# Side-chain substitutions in a minibinder against a SmpA/OmlA domain protein

The target is a lipoprotein SmpA/OmlA domain-containing protein from Luteolibacter pohnpeiensis, and the sequence used may cover just one domain. The binding site combines exposed strands with neighbouring loops and part of a helix. The binder has 92 residues.

Target sequence: MKNQSPTTPKDAASEVQPAVPKLTEAQRADIKLMWETVQMQGGSKRKASSDRAQEAAHRVFSSISLTGLTRVQVISLLGDPEKASDSLYNFPFYPAPKGELVYRFDTGSYGWQFNISFDQRGRVIKVKSLGIE

Starting binder: MERLSEEEMRELAEEARAWFLRRFGIELRRSRAPFPGIVRLVLARRRDPRGNRVNVQVNQDGSVYVLYAVGTERKYLELDNPEAYRRFLESA

In silico complex, binder last:
């Protein structure tokens, strides 16, 4: 409780955020690619994730360890899904539990979402991948 | 938590396929799942005209997600292990 002072560095060290992982050039490219969208046919203004964006998202979430990061760190690394979600918004069937961060990538025929759960300290504890249809 | 073999994951998934057929009369299929270490079932029809939706996902760590909306029934379950999953199937 009183461990906010500089005189308890061991407890502070156990509370320190882990370093954001250093990404390879390929990982950075995949993060950029996973946000790629294409226009839906048929006069719809809705945009969908391209197939290659879907594949990039799978590589991102399978190869980059997010465990222990804060919500802000995840958003800084991957982008803010709430600001980017306007491109695809059509499957309320898979609600996010309160407090989870959700990345959705939907081609219009199928999709995937990645739900990031946080512990009581606000650190990533689990990343779940869920299919959307 | 012990990792399941591919065969064990398929066996758990088949239990769900049989359960959905018995309980709701609906057929599931294995979906596209580029991730190694999962087996995922969805409705056999890509677009269900009644709006039913099903996602059963068996993970290699033994957890199972059972997510469905069939008629007015909604379930959003994250079952931690095969025992909890089978208990859910048996209780319904």
């Amino acid at each position: 409780m009183k461990n906010q002072s500089p005189t308890t560095p061991k407890d502070a060290a156990s509370e320190v955020q882990p370093a954001v992982p250093k990404l390879t050039e390929a990982q950075r490219a995949d993060i950029k690619l996973m946000w790629e969208t294409v226009q839906m046919q048929g006069g719809s203004k809705r945009k969908a994730s391209s197939d290659r964006a879907q594949e990039a998202a799978h590589r991102v979430f399978s190869s980059i360890s997010l465990t222990g990061l804060t919500r802000v760190q995840v958003i800084s690394l991957l982008g803010d899904p709430e600001k980017a979600s306007d491109s695809l918004y059509n499957f309320p069937f898979y609600p996010a539990p309160k407090g989870e961060l959700v990345y959705r990538f939907d081609t219009g025929s199928y999709g995937w979402q990645f739900n990031i759960s946080f512990d009581q300290r606000g650190r990533v504890i689990k990343v779940k991948s869920l299919g959307i249809e | 938590m012990e990792r399941l073999s591919e065969e064990e994951m398929r066996e758990l998934a088949e239990e769900a396929r049989a359960w959905f057929l018995r309980r709701f009369g609906i057929e599931l299929r294995r979906s596209r799942a580029p991730f190694p270490g999962i087996v995922r079932l969805v409705l056999a029809r890509r677009r269900d005209p009644r709006g039913n939706r099903v996602n059963v996902q068996v993970n290699q760590d033994g957890s199972v997600y059972v997510l469905y909306a069939v008629g007015t029934e909604r379930k959003y379950l994250e079952l931690d292990n095969p025992e909890a999953y089978r208990r859910f199937l048996e209780s319904a």

All structures and binding effects here are computed, not measured. Residues belong to the binder unless identified as the target's.

Initially, the binder's strands lie against target Phe93, Tyr94 and Pro95 and the target's Lys128 to Glu133 stretch. A binder loop carrying Pro34 and Phe35 rests against target His58. Each variant is built on the best design so far and compared with it.

## Variant 1

The combination p.Arg32Gln/p.Leu67Ala/p.Tyr76Glu/p.Glu78Asp is predicted to be damaging, and it yields no reliable pose. In the starting design, Leu67 packs against target Tyr94 and Leu130, Tyr76 covers target Phe93 and Pro95, and Glu78 pairs with target Lys128. Alanine removes nonpolar bulk, glutamate puts charge beside rings, and aspartate shortens the acid's reach. Any of these could contribute.

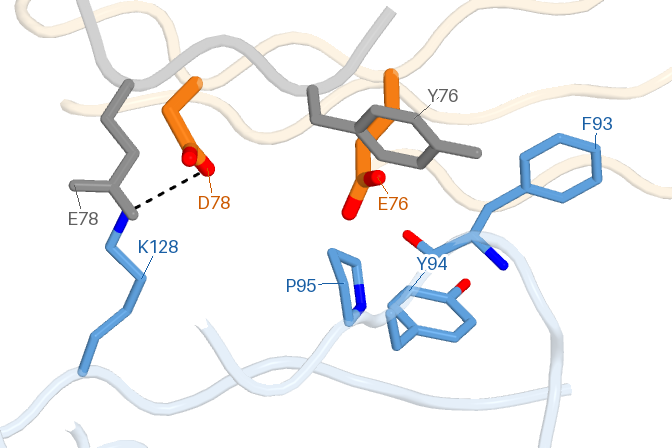
Substitutions p.Tyr76Glu/p.Glu78Asp near target Phe93, Pro95 and Lys128, with old side chains gray, new ones orange and target residues blue. Each close-up shows one of several predicted models, with close polar atoms joined by dashes; only those that persist from model to model count as bonds in the text.

## Variant 2

With p.Phe35Asn/p.Arg46Gln/p.Leu67Val/p.Tyr68Lys, affinity is expected to fall. No convincing complex emerges, so only the old contacts offer clues. Loop residue Phe35 sits against target His58, Phe114 and Ser129, a surface that asparagine would cover less fully, and valine may fall short of Leu67's partners. Arg46 and Tyr68 only graze the target.

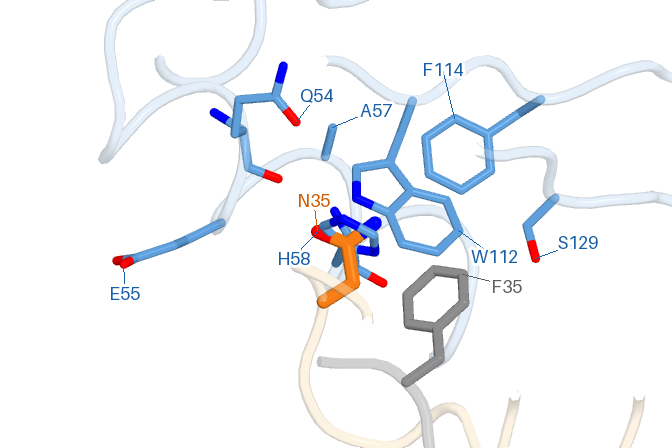
Substitution p.Phe35Asn laid onto the earlier pose, near target His58, Trp112 and Phe114.

## Variant 3

Introducing p.Ala33Pro/p.Arg47Lys/p.Ala69Arg/p.Tyr76His gives a predicted loss, with the binder's placement uncertain. Ala69 and Tyr76, on adjacent strands, both touch target Phe93. A long, charged arginine could crowd that ring just as histidine offers it less surface. Loop residues Ala33 and Arg47 have no lasting contacts to lose.

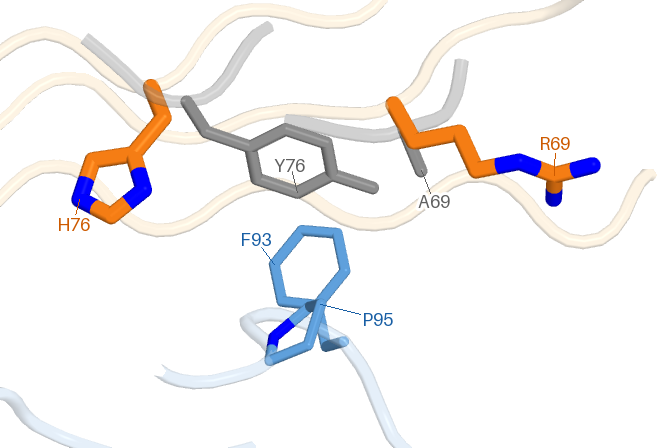
Substitutions p.Tyr76His/p.Ala69Arg beside target Phe93 and Pro95.

## Variant 4

Alone, p.Ser63Glu is predicted to be tolerated, leaving binding about level. Serine at this strand position has no steady partner, whereas the longer, acidic glutamate forms a salt bridge with target Lys126. Gln57 also gains packing against target Leu130, but Leu67 loses that contact and Tyr76 leaves target Phe93. These changes may cancel out, and the starting design stays.

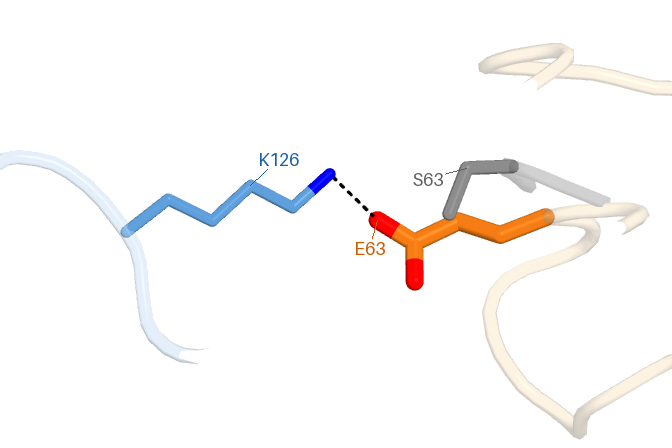
Substitution p.Ser63Glu beside target Lys126.

## Variant 5

The set p.Ser31Asn/p.Leu67Lys/p.Ala69Val/p.Glu78Asp is expected to reduce affinity and produces no trustworthy pose. Lysine brings charge to Leu67's hydrophobic contact with target Tyr94 and Leu130, while aspartate may struggle to reach target Lys128. Valine adds bulk beside target Phe93, and Ser31 only brushes target Glu133. Smaller and charged replacements for Leu67 have all accompanied predicted losses, though never in isolation.

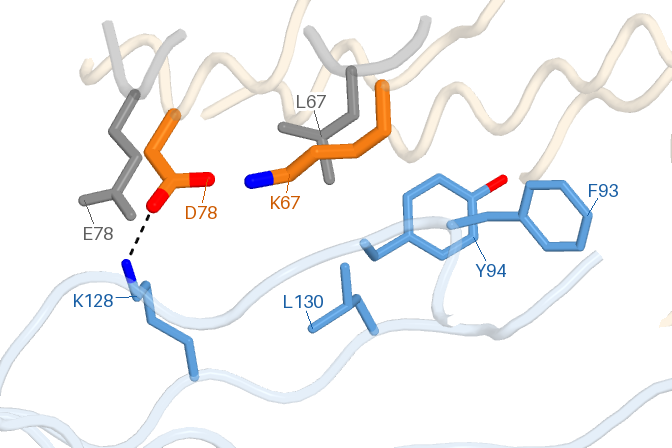
Substitutions p.Leu67Lys/p.Glu78Asp near target Tyr94, Lys128 and Leu130.

## Variant 6

For p.Arg32Glu/p.Val42Asp/p.Ser63Glu/p.Tyr76Pro, the result is a predicted loss without a dependable pose. Val42 lies against target Glu133, so aspartate would bring like charges together. Proline removes Tyr76's ring from target Phe93 and Pro95, and it lacks the backbone NH used in strand pairing. Both are likelier causes than Glu63, which is neutral alone.

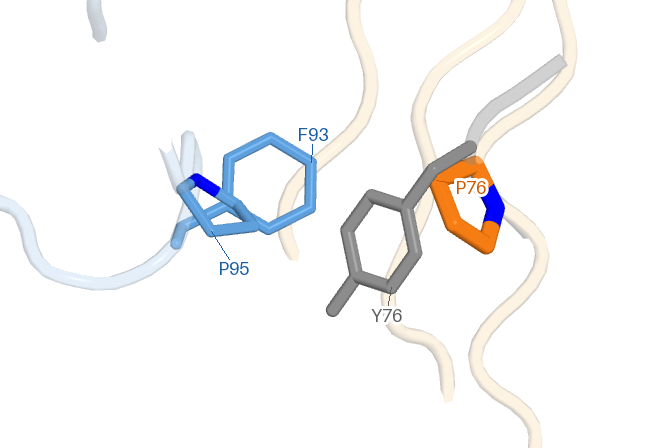
Substitution p.Tyr76Pro laid onto the earlier pose, beside target Phe93 and Pro95.

## Variant 7

The single substitution p.Arg74Met is predicted to be advantageous. It exchanges a positive charge for a flexible, nonpolar side chain on the strand carrying Tyr76. Neither residue steadily touches the target, so the contacts do not explain the gain. This becomes the best design so far, and Met74 is carried forward.

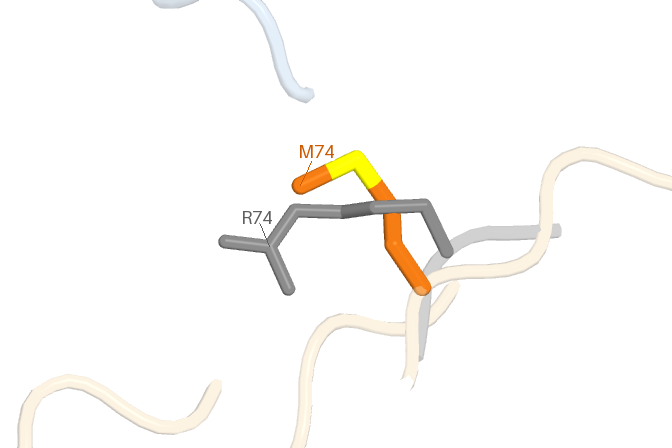
Substitution p.Arg74Met, with no target residue close enough to draw.

## Variant 8

Together, p.Ala33Pro/p.Phe35Gln/p.Ser63Glu/p.Tyr76His are expected to enhance affinity greatly, and the pose shifts. In the preceding design, Phe35 packs against target Gln54, Glu55, His58 and Trp112. Gln35 instead uses its amide to hydrogen bond with target Ser129 and the backbone of target Phe61. Position 33, previously unengaged, makes a backbone hydrogen bond to target His58, and proline may stiffen this loop. Glu63 pairs with target Lys126, while His76 preserves the contact with target Pro95.

The unchanged Arg32 now forms a salt bridge with target Glu55 and lies against target His58 and Trp112, although Ser31, Ile38 and Leu67 give up contacts. Reseating the loop may drive the gain, but no substitution can be credited individually. All four are kept, including Pro33 and His76, which were also in variant 3.

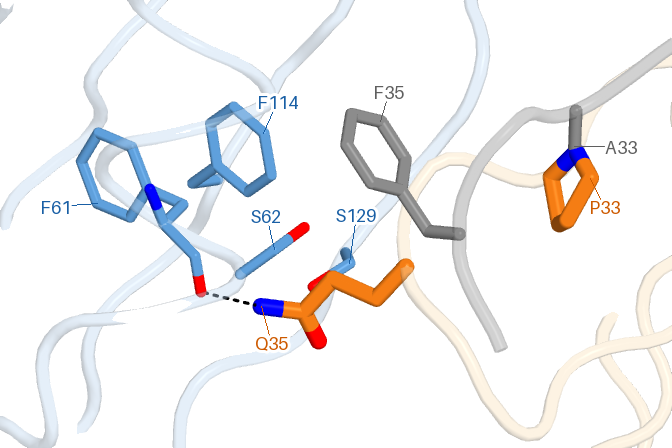
Substitutions p.Phe35Gln/p.Ala33Pro, with the old binder laid onto the new pose, near target Phe61, Phe114 and Ser129.

## Variant 9

A large predicted loss follows p.Arg40Ser/p.Val42Ile/p.Arg53Lys/p.Glu63Gln, and no pose is well supported. Arg40, Val42 and Arg53 surround target Glu133, with Arg40 supplying a salt bridge that serine cannot make. Arg53 also touches target Phe93 and hydrogen bonds to the backbone of target Gly108, which lysine may not reproduce. Gln63 lacks the charge that pairs with target Lys126.

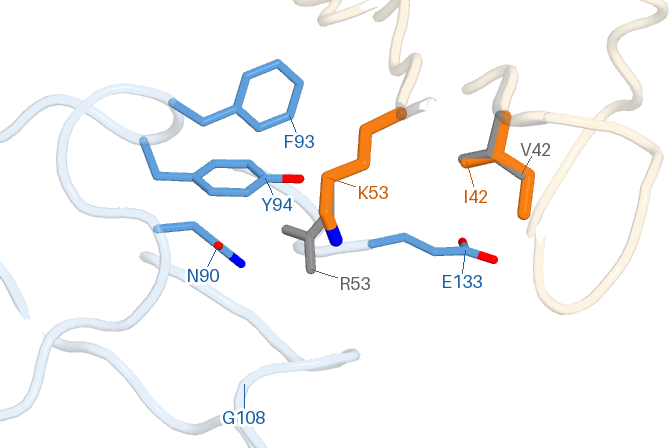
Substitutions p.Arg53Lys/p.Val42Ile laid onto the earlier pose, near target Phe93, Gly108 and Glu133.

## Variant 10

The substitutions p.Ile38Leu/p.Arg40Lys/p.Tyr65His/p.Glu78Asp are predicted to be severely damaging, leaving the complex unresolved. Although chemically conservative, they shorten the side chains meeting target Glu133 (Arg40), target Lys128 and Leu130 (Tyr65), and target Lys128 again (Glu78). Ile38 only skims target Ser129. Reach and shape may matter here as well as charge.

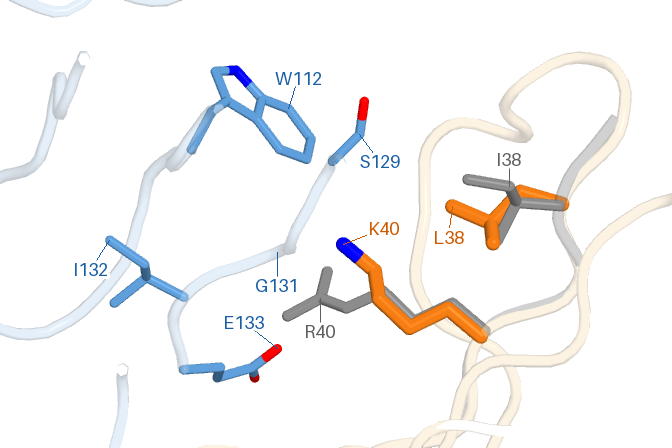
Substitutions p.Arg40Lys/p.Ile38Leu laid onto the earlier pose, near target Ser129, Gly131 and Glu133.

## Variant 11

Combining p.Gln35Phe/p.Asn52Val/p.Ala69Arg/p.Leu79Phe is expected to reduce affinity sharply. In a shifted pose, Phe35 packs against target Trp112 but cannot replace glutamine's side-chain hydrogen bonding, and Arg32 loses target Glu55, His58 and Trp112. New packing by Arg69 on target Phe93 and Ile38 on target Trp112 apparently fails to compensate. Positions 52 and 79 stay out of contact.

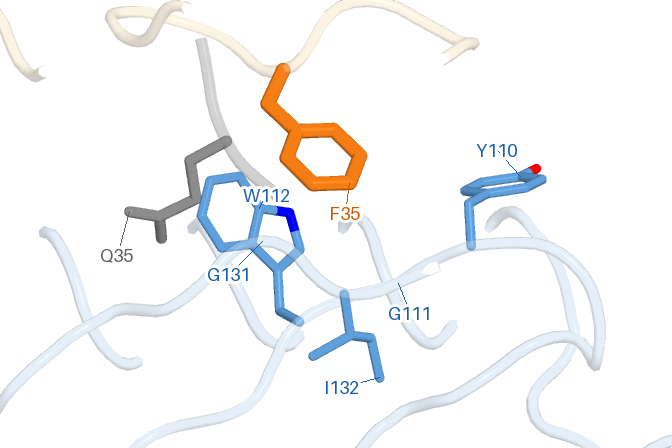
Substitution p.Gln35Phe, with the old binder laid onto the new pose, near target Tyr110, Gly111 and Trp112.

## Variant 12

With p.Arg29Val/p.Ile38Val/p.Asn55Gln/p.Tyr65Phe comes a large predicted loss and no credible pose. Val29 cannot keep arginine's salt bridge to target Glu133. Asn55 hydrogen bonds to the backbone of target Gly131, and glutamine's extra carbon could misplace the amide. Phe65 retains the ring that meets target Lys128 and Leu130 but drops its hydroxyl, while Val38 trims a marginal contact.

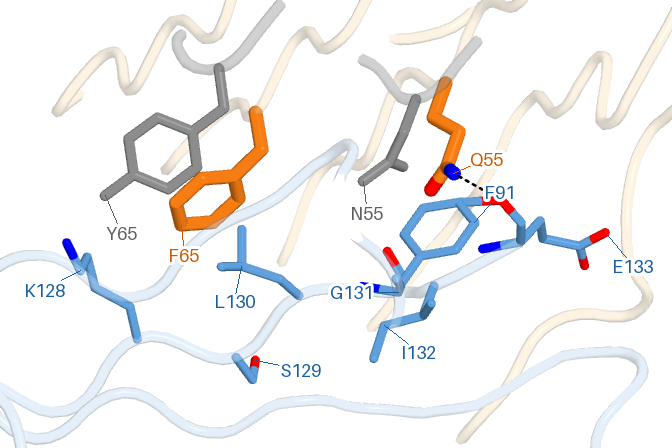
Substitutions p.Tyr65Phe/p.Asn55Gln near target Lys128, Leu130 and Gly131.

## Variant 13

The variant p.Arg32Pro/p.Gln35Phe/p.Val42Ser/p.Thr72Asp is predicted to be highly damaging, with no settled placement. Proline cannot supply Arg32's salt bridge to target Glu55 or its reach across target His58 and Trp112. Phenylalanine again removes the Gln35 amide, and serine offers less packing against target Glu133 than Val42. Thr72 has no steady contact, so disruption of the loop at positions 32 and 35 is a more plausible cause.

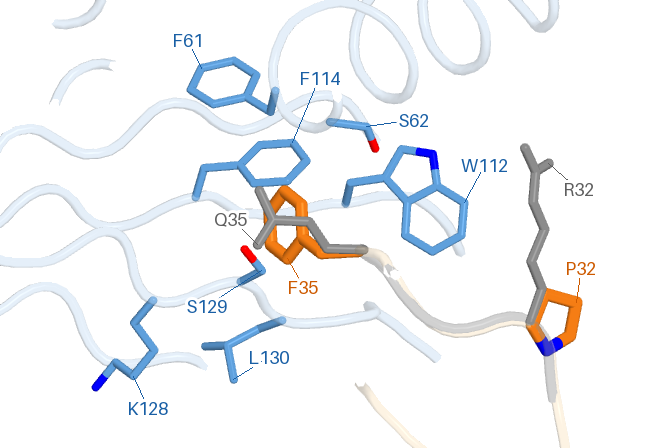
Substitutions p.Gln35Phe/p.Arg32Pro laid onto the earlier pose, near target Phe61, Trp112 and Ser129.

## Variant 14

Affinity is expected to drop steeply with p.Ala18Arg/p.Ile38Val/p.Asn55Ala/p.Glu63Thr, which gives no reliable complex. Ala55 has no amide to bond with the backbone of target Gly131, and Thr63 has no charge for target Lys126. Helix residue Ala18 makes no steady contact, and Ile38 contributes little. Both lengthening and truncating Asn55 accompany large predicted losses, though each variant also carries Val38 and other changes.

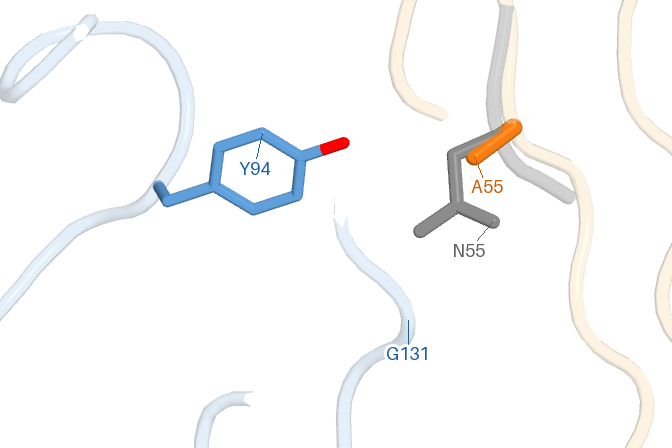
Substitution p.Asn55Ala laid onto the earlier pose, near target Tyr94 and Gly131.

## Variant 15

The combination p.Arg29Leu/p.Arg40Lys/p.Glu63Asp/p.Glu78Lys brings a large predicted loss, and the pose is indeterminate. Every substitution alters a salt bridge. Leu29 removes a partner of target Glu133, Lys40 reshapes another, and Asp63 has less reach toward target Lys126. Lys78 would face target Lys128 with the same charge, probably turning attraction into repulsion.

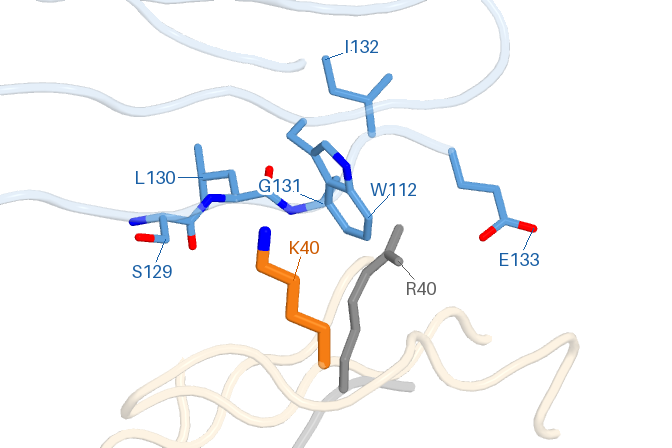
Substitution p.Arg40Lys laid onto the earlier pose, near target Trp112, Gly131 and Glu133.

## Variant 16

On its own, p.Arg40Gln is predicted to be severely damaging, with no convincing pose. Arg40 extends from its strand to pack against target Gly131 and pair with target Glu133. Glutamine is shorter and neutral, which suggests that this particular design depends on arginine's charge or reach.

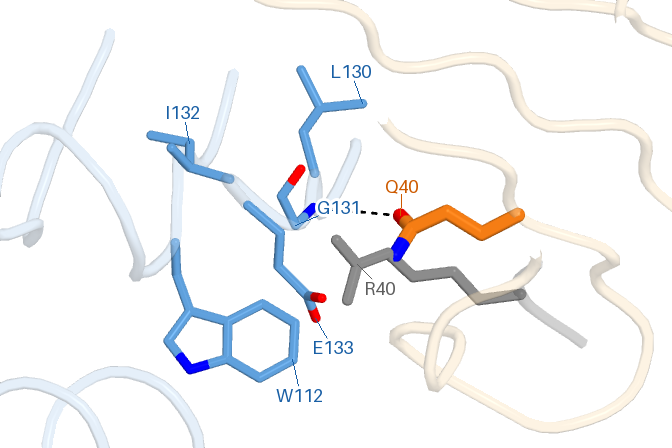
Substitution p.Arg40Gln near target Trp112, Gly131 and Glu133.

## Variant 17

The set p.Glu8Gln/p.Ser31His/p.Arg40Gln/p.Thr72Gly is expected to enhance affinity. Gln40 keeps the packing against target Gly131 but has no salt bridge to target Glu133. Where Ser31 scarcely reaches that glutamate, the larger histidine packs against both it and target Tyr110. Positions 8 and 72 remain out of contact.

The pose shifts, bringing Pro33 onto target Tyr110, while Gln35 meets target Trp112 and hydrogen bonds to the backbone of target Gly111. Arg29 and Arg32 lose their salt bridges. The accompanying substitutions thus offset a change predicted to be damaging alone, perhaps by favoring a pose that no longer needs Arg40. His31 is the natural candidate, but it is not tested separately. All four are kept.

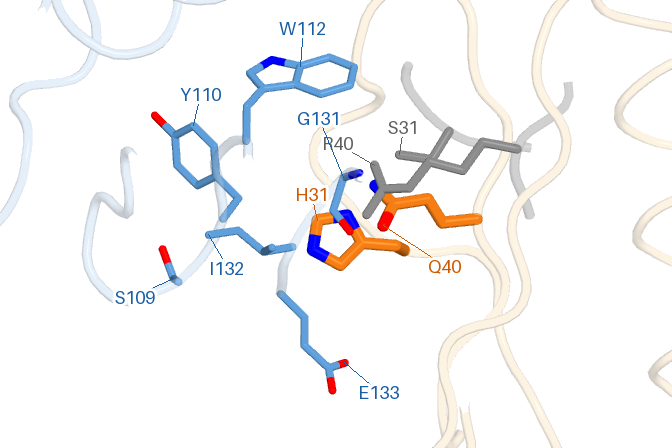
Substitutions p.Arg40Gln/p.Ser31His near target Tyr110, Gly131 and Glu133.

## The final design

Variant 17 is the best overall, with a confidently modelled interface and a large predicted gain over the start. It accumulates the substitutions of variants 7, 8 and 17.

Final binder: MERLSEEQMRELAEEARAWFLRRFGIELRRHRPPQPGIVQLVLARRRDPRGNRVNVQVNQDGEVYVLYAVGGEMKHLELDNPEAYRRFLESA

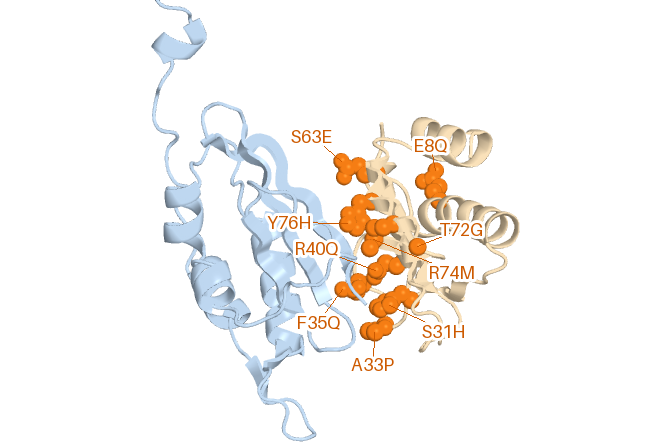
The final complex, with the target pale blue, the binder pale orange and side chains that differ from the start as orange spheres.

## What this target wants from a binder

The predictions favor nonpolar and ring-shaped side chains over the target's Pro92 to Pro95 loop, supplied by Leu67, Met74 and His76. His76 also hydrogen bonds to that loop's backbone. Along the target's Lys126 to Gly131 stretch, they favor an aromatic Tyr65 over target Lys128 and Leu130, and amides at Asn55 and Gln57 for the backbone of target Gly131. Glutamates at 63 and 78 complement the target's lysines, although Glu63 alone brings no predicted gain.

Around target Tyr110 and Trp112, the favored surface combines His31, Pro33, Pro36 and Ile38 for packing with a hydrogen-bonding Gln35. Target Glu133 has a positive partner in every favored design, finally Arg53, with Val42 packed alongside.

The predictions argue against like charges facing target Glu133 or Lys128, shrinking or charging Leu67, resizing Asn55, shortening Glu78, restoring Phe35 and putting proline in the strand at 76. These warnings come from combined substitutions, so each is tentative. The only isolated predicted loss is p.Arg40Gln, and even that residue is accommodated when other substitutions accompany it and the pose shifts.